The target is the probable S-adenosyl-L-methionine-binding protein VNG_1115H from Halobacterium salinarum.

Target sequence: MYATPIGYADTRFETAADAPRQGVETPYAANVQVYESFRGGLVGLEPDDRVVVVWWADDADRDVLAVRDGDRGVFTTRSPARPNPVCITPCELLAVDAADGTLAIRGVDMAHGSPVLDLKPALD

Starting antibody Fv, numbered sequentially along its heavy (H:) and light (L:) chains: VH: QVQLVQSGAEVKKPGASVKVSCKAFGYTFTDVYIHWVRQAPGQGLEWVGWIRPKDGKTRYAQKFQGRVTMTRDTSISTAYMELSRLRSDDTAVYYCARPEKGRSLVGFAYWGQGTMVTVSS VL: DIQMTQSPSSVSASVGDRVTIACQASQSIFTALNWYQQRPGKAPQLLIYKASNLQSGVPSRFSGSGSGTDFTLTINSLQPEDFATYYCQQSQELPYTFGGGTKLEIK

Modelled complex:
Amino acid sequence: MYATPIGYADTRFETAADAPRQGVETPYAANVQVYESFRGGLVGLEPDDRVVVVWWADDADRDVLAVRDGDRGVFTTRSPARPNPVCITPCELLAVDAADGTLAIRGVDMAHGSPVLDLKPALD
Amino acid sequence: QVQLVQSGAEVKKPGASVKVSCKAFGYTFTDVYIHWVRQAPGQGLEWVGWIRPKDGKTRYAQKFQGRVTMTRDTSISTAYMELSRLRSDDTAVYYCARPEKGRSLVGFAYWGQGTMVTVSS
Amino acid sequence: DIQMTQSPSSVSASVGDRVTIACQASQSIFTALNWYQQRPGKAPQLLIYKASNLQSGVPSRFSGSGSGTDFTLTINSLQPEDFATYYCQQSQELPYTFGGGTKLEIK
């Protein structure tokens, strides 16, 4: 199985350690830059929409199955340190330039340059 | 050709309300948000809020929350801004404006001609 | 809210001069900075979008640069029609905010 990134996150966090644990805790602004071949998928996105950014944590330790000194399994958590570091971050869409593939968003928790795998509407 | 045409100037007393209209031409009215921006005489520009025409959803600047109401009538492609409990410092030109479709990040490409609202005793 | 600080508040210049106007955001807005020209009694007109892109129909003597927090509008070889007020505006997040304006006057 293989996933091709549709773009990347342009955030203020140089490394994962600089990012907040959860995006909802601190409403930092950022952009998602969508690659040219996927920009057709941006039609209809509008300011004040809620979007879920699906992204890959490149720097995550993938050998983790237990957390809190073995007290809990990783699948009971949202830790990016897991076998497949697929991450989901609900964000607010602030502005769009669909022609250039730029989404201005708020509520990010990923390092700059993190691959974005998908965008979904939020169900809430 | 995109055009936004606003209602005429208004003179009001403090405590009254004013409702300004903005009629849209040359595009599908429900496709693009309408923003309102005001400018007091000799002063700069101040964003008031927006309305999403397809469903009427609004967002207002905090300063105007509780005093401004934005509505629209899609059957006549017209947006409205109503400001209540008027004060003398609400005297301003009120503009409607919109970005290019799908390009809200790039500012306001189209502006109405402005509506002067004067609040005086 | 993102505060936009524009300087100078006024400039006196002659036809043919080169004028530079600065705009600073209180936090990074990436390149989401737009410039408007407003003639007396008229609505603002978009000149530059996303820091450096000329709006259709805008003369090439106008240019913009910058990213992050510091931005510049430059007008080369001023013409009589350029004497107006200029505003910067950020479109990165709500509420959208404008600089205080720069009035460009004939010397």

Nothing here is measured: all structures and outcomes come from a structure prediction model.

What happens when the first step changes H:arginine 52 to asparagine, H:glycine 102 to tryptophan and L:phenylalanine 30 to methionine?

Predicted binding is reduced, and the starting design remains the current lead. In that design, H:Arg52 forms a salt bridge with target Asp49, H:Gly102 shares a backbone hydrogen bond with target Ala98, and L:Phe30 rests against target Asp10, Ala30 and Asn31. The variant cannot be placed reliably on the target, so its contacts are unknown. Losing a positive charge or crowding a close backbone approach could each be costly, but no single substitution can be blamed.

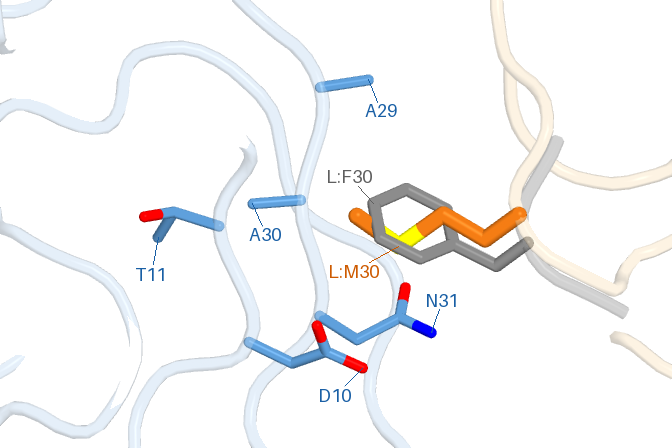
L:phenylalanine 30 to methionine near target Asp10, Ala30 and Asn31, with the old side chain in gray, the new one in orange and target residues in blue. These views use one predicted model apiece and draw its polar contacts as dashes; the text counts only contacts that most of the models share.

How does the design respond to H:tyrosine 33 to phenylalanine, H:alanine 109 to valine and L:glutamate 93 to glycine?

It is predicted to bind far better, and all three substitutions pass into the current lead. H:Phe33 still lies against target Glu46 and Pro47, though it loses the tyrosine's hydrogen bonds to them, and H:Arg52 gains a salt bridge with Glu46. L:Gly93 only grazes target Leu94, where the glutamate was packed, and heavy position 109 has no lasting target contact either way. Removing the hydroxyl may free Glu46 for the arginine, and shedding a negative charge may suit this acidic surface, but the step does not separate these effects.

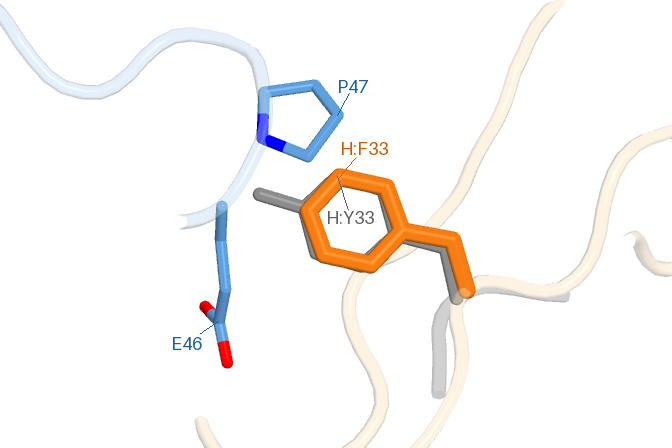
H:tyrosine 33 to phenylalanine beside target Glu46 and Pro47.

What does H:valine 106 to histidine do in the third heavy-chain loop?

This substitution is predicted to be very damaging and is dropped. The valine only brushes target Asp97, whereas the histidine hydrogen-bonds to it. Some packing is gained elsewhere, but H:Gly102 loses its backbone bond to target Ala98, H:Arg103 its packing against target Ala99, and H:Phe33 its packing against target Glu46. The larger ring probably shifts the loop, so that a new hydrogen bond comes at the expense of the surrounding fit.

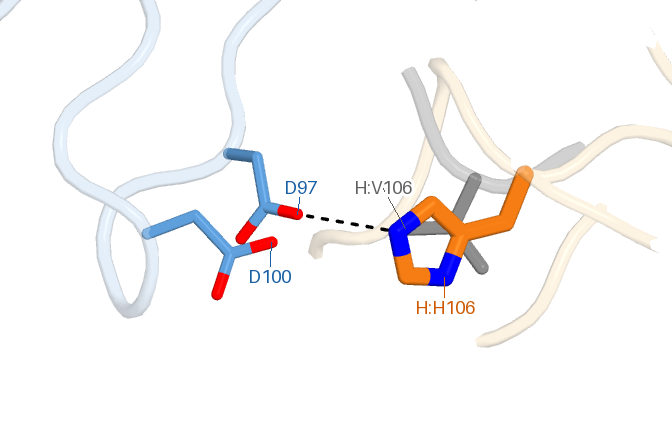
H:valine 106 to histidine beside target Asp97 and Asp100.

And L:phenylalanine 30 to isoleucine, in the first light-chain loop?

The variant scores slightly above the current lead and replaces it. Isoleucine covers the same target residues as phenylalanine: Asp10, Ala29, Ala30 and Asn31. This patch apparently needs no aromatic ring, although the unchanged contacts do not explain the small gain.

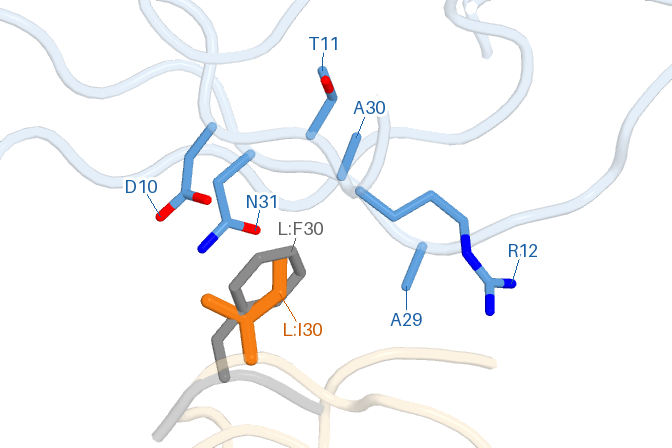
L:phenylalanine 30 to isoleucine among target Asp10, Ala29, Ala30 and Asn31.

What comes of changing H:phenylalanine 33 to arginine in the first heavy-chain loop?

Predicted binding is essentially unchanged, so phenylalanine stays. Where the ring lies against target Glu46 and Pro47, arginine forms a salt bridge with Glu46, keeps the packing against Pro47 and hydrogen-bonds to its backbone. Meanwhile H:Lys57 loses its salt bridge with target Asp48. One charge pair may simply be traded for another in a region already rich in positive side chains.

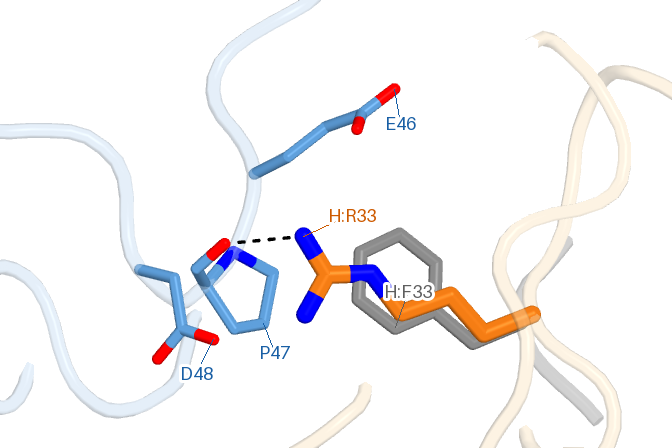
H:phenylalanine 33 to arginine beside target Glu46, Pro47 and Asp48.

How do H:arginine 52 to lysine, H:lysine 57 to arginine and L:tyrosine 49 to lysine fare together?

They score far below the current lead, and none is kept. Beforehand, H:Arg52 pairs with target Glu46, H:Lys57 pairs with target Asp48, and the framework residue L:Tyr49 lightly touches target Asp100. The model finds no trustworthy arrangement for the new complex. Both heavy-chain substitutions preserve charge and the third adds a positive one, which suggests that opposite charge alone is not enough and that shape and placement also matter.

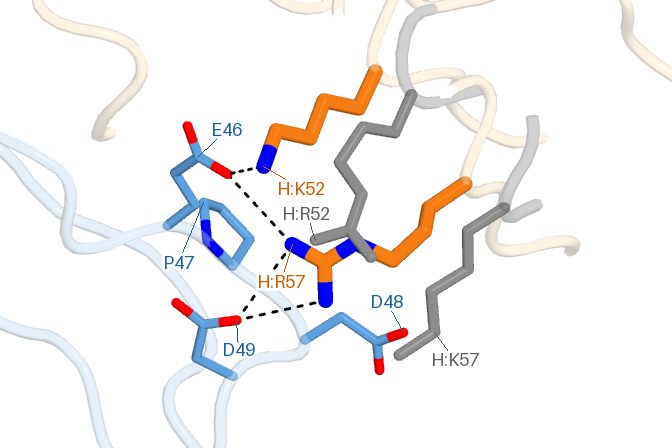
H:lysine 57 to arginine and H:arginine 52 to lysine near target Glu46, Pro47, Asp48 and Asp49.

What is the effect of H:serine 104 to tyrosine?

The design is predicted to bind worse, and serine is retained. H:Ser104 holds the backbone of target Val96, in a strand, through both its own backbone and its hydroxyl. Tyrosine keeps the backbone bond and adds packing against target Pro47 and Ala95, but the hydroxyl bond disappears, as does the backbone bond from neighboring H:Leu105 to Val96. Close hydrogen bonding along this strand seems to be worth more than the extra packing.

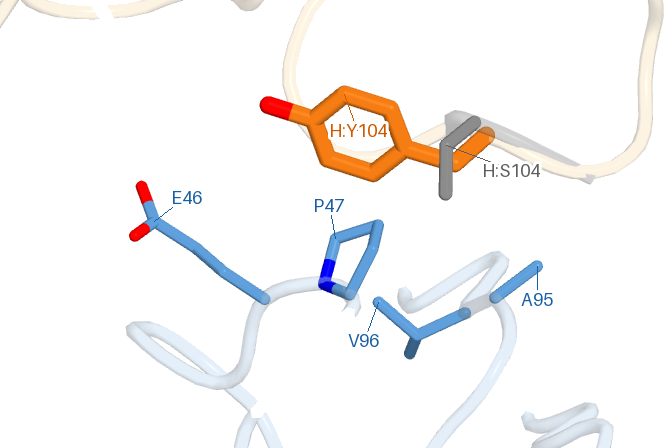
H:serine 104 to tyrosine near target Pro47, Ala95 and Val96.

Next door in the same loop, what about H:arginine 103 to asparagine?

Predicted binding is sharply reduced, and the arginine stays. H:Arg103 forms salt bridges with target Asp97 and Asp100 while lying against Ala99. With asparagine, no dependable binding geometry emerges. Since this substitution is made alone, it marks the position as important, most likely because a short neutral side chain has neither the reach nor the charge to engage those aspartates.

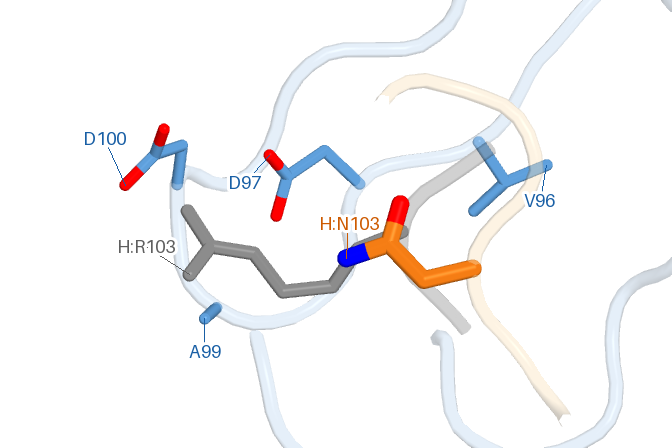
H:arginine 103 to asparagine near target Asp97, Ala99 and Asp100.

What follows from L:glycine 93 to isoleucine in the third light-chain loop?

It is predicted to be slightly advantageous and joins the current lead. Glycine makes only glancing contact with target Leu94, while isoleucine also reaches target Pro27 and Ala29. All these contacts are light, so a little added nonpolar coverage is a plausible source of the modest gain.

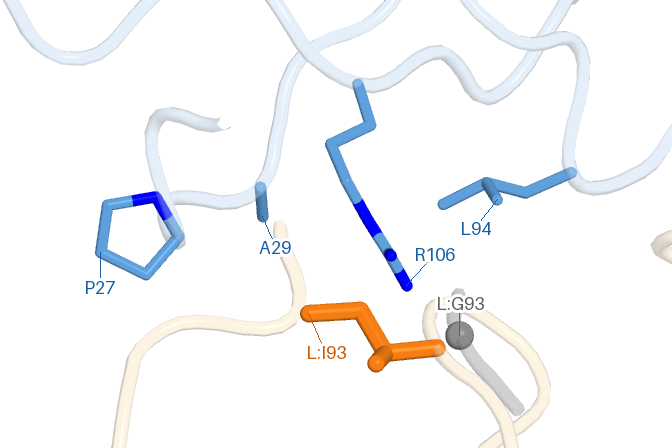
L:glycine 93 to isoleucine near target Pro27, Ala29 and Leu94.

How does L:isoleucine 93 to methionine compare?

Methionine is predicted to be tolerated, with no clear advantage, and isoleucine is kept. In place of the isoleucine's light contacts, it settles against target Tyr28 and Ala29, while H:Val106 loses the packing it has against target Asp97 in the current lead. The position appears to accept either aliphatic shape, and firmer local contact need not improve the whole.

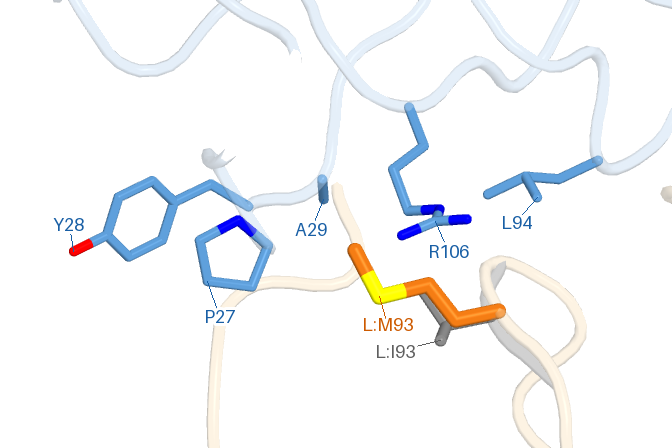
L:isoleucine 93 to methionine near target Pro27, Tyr28, Ala29 and Leu94.

What if one step combines H:lysine 54 to serine, H:serine 104 to threonine and L:isoleucine 30 to phenylalanine?

This design is predicted to bind far worse and is set aside. H:Ser54 cannot replace the lysine's salt bridge with target Glu46, and H:Arg52 loses its own bridge to that residue. H:Lys57 switches from target Asp48 to Asp49, which H:Arg59 also engages, and H:Trp50 loses its packing against Asp48. By contrast, H:Thr104 keeps the serine's bonds to target Val96 and adds contact with Ala95, and L:Phe30 covers the same patch as isoleucine. The rearranged charge network is the likeliest cause, though the substitution at 54 is not tested alone.

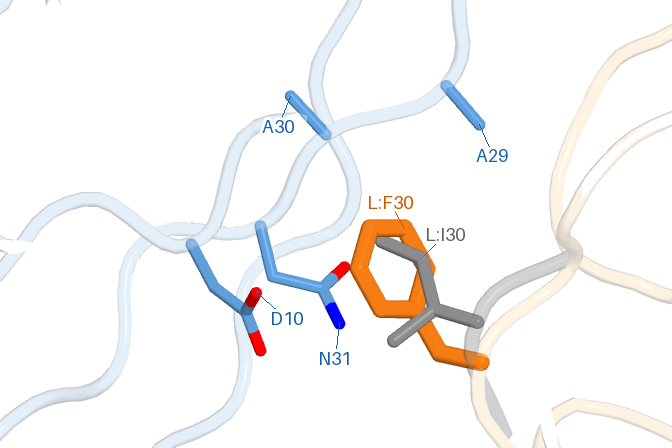
L:isoleucine 30 to phenylalanine beside target Asp10, Ala29, Ala30 and Asn31.

Where do L:isoleucine 30 to phenylalanine, L:isoleucine 93 to tyrosine and L:tyrosine 96 to arginine leave the design?

It scores below the current lead, which stands. L:Phe30 keeps the same partners, L:Tyr93 exchanges light contacts for packing against target Ala29, and L:Arg96 hydrogen-bonds to the backbone of target Leu94, where tyrosine only skimmed Ala95. The heavy chain gains contacts around target Pro47 and Asp48, but H:Lys54 loses its salt bridge with Glu46, and both H:Val106 and L:Gln92 lose packing. Light-chain substitutions may thus shift how the whole antibody sits.

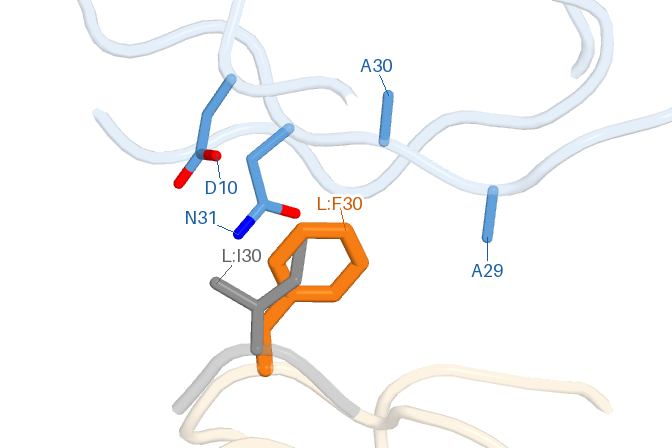
L:isoleucine 30 to phenylalanine, with target Asp10 and Ala29 through Asn31.

What results from L:isoleucine 30 to phenylalanine with L:glutamine 92 to leucine and L:tyrosine 96 to valine?

The combination is predicted to be damaging and is not carried forward. L:Gln92 lies against target Ala29 and hydrogen-bonds to Asn31 and the backbone of Ala30. Leucine has no polar side-chain group and makes only faint contact with target Leu94, Ala95 and Ala104. L:Phe30 now covers just target Ala29 and Ala30, and L:Val96 loses the tyrosine's slight contact with the target. The missing glutamine bonds probably contribute, but their share is not isolated.

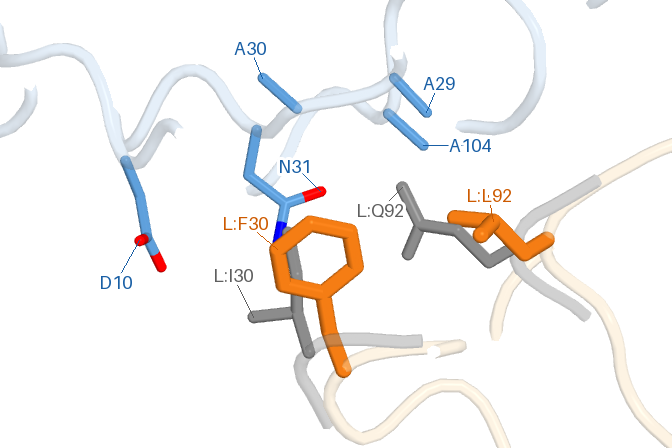
L:isoleucine 30 to phenylalanine and L:glutamine 92 to leucine near target Asp10, Ala29, Ala30, Asn31 and Ala104.

What does H:arginine 59 to asparagine do in the second heavy-chain loop?

Predicted binding is about the same, and the current lead keeps its arginine. The salt bridge with target Asp48 is lost, and asparagine finds no consistent partner. Elsewhere, L:Ile93 gains packing against target Ala29 and H:Val106 loses it against target Asp97. The same substitution is very costly at H:Arg103, so salt bridges are evidently unequal; this one may be dispensable because H:Lys57 also pairs with Asp48.

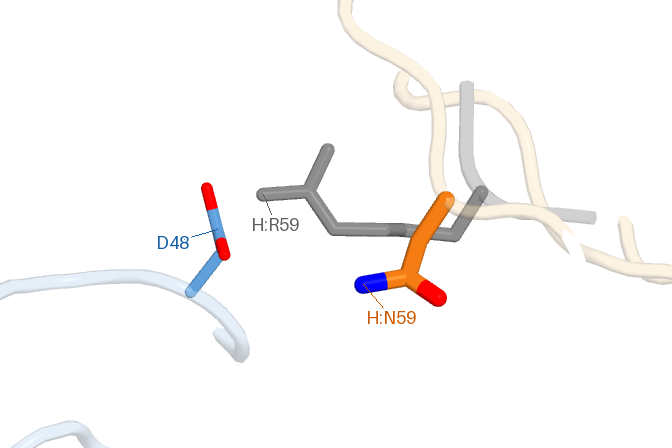
H:arginine 59 to asparagine beside target Asp48.

Which design comes out best overall?

It carries H:Phe33, H:Val109, L:Ile30 and L:Ile93, and is predicted to bind far better than the starting design, with moderate confidence in the modelled interface.

Its sequence is: VH: QVQLVQSGAEVKKPGASVKVSCKAFGYTFTDVFIHWVRQAPGQGLEWVGWIRPKDGKTRYAQKFQGRVTMTRDTSISTAYMELSRLRSDDTAVYYCARPEKGRSLVGFVYWGQGTMVTVSS VL: DIQMTQSPSSVSASVGDRVTIACQASQSIITALNWYQQRPGKAPQLLIYKASNLQSGVPSRFSGSGSGTDFTLTINSLQPEDFATYYCQQSQILPYTFGGGTKLEIK

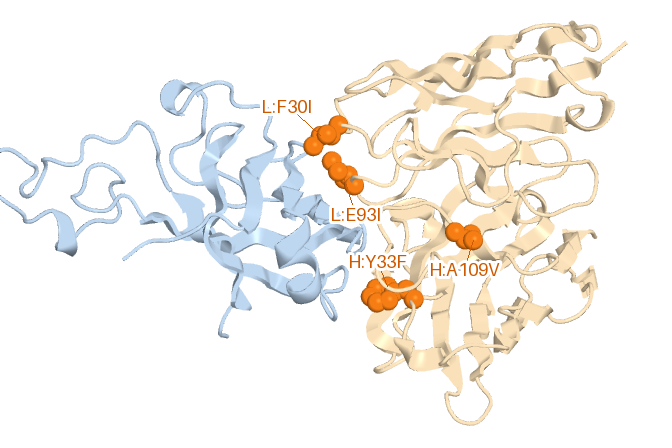
The whole final complex, with the target in pale blue, the binder in pale orange and the side chains that differ from the start as orange spheres.

What does this target want from a binder?

The predictions favor well-placed positive side chains facing two acidic patches. At target Asp97 and Asp100, these are H:Arg103, whose importance is tested directly, and L:Lys50. At target Glu46 and Asp48, they are H:Arg52, H:Lys54 and H:Lys57, supported by packing from H:Trp50 and H:Phe33. Arginine serves about equally at heavy position 33, and H:Arg59 appears optional.

Between the patches, the predictions favor a third heavy-chain loop that lies close to the target backbone, with small residues at H:Gly102 and H:Ser104 and aliphatic ones at H:Leu105 and H:Val106. On the light chain, they slightly prefer isoleucine to phenylalanine at 30, accept isoleucine or methionine at 93, and support keeping the hydrogen-bonding L:Gln92.

They argue most directly against a short neutral replacement for H:Arg103 and against rings at heavy positions 104 and 106. Less certainly, because the evidence comes from combined substitutions, they also discourage disturbing the salt bridges to target Glu46. A new contact is worth little in these models if it displaces those already in place.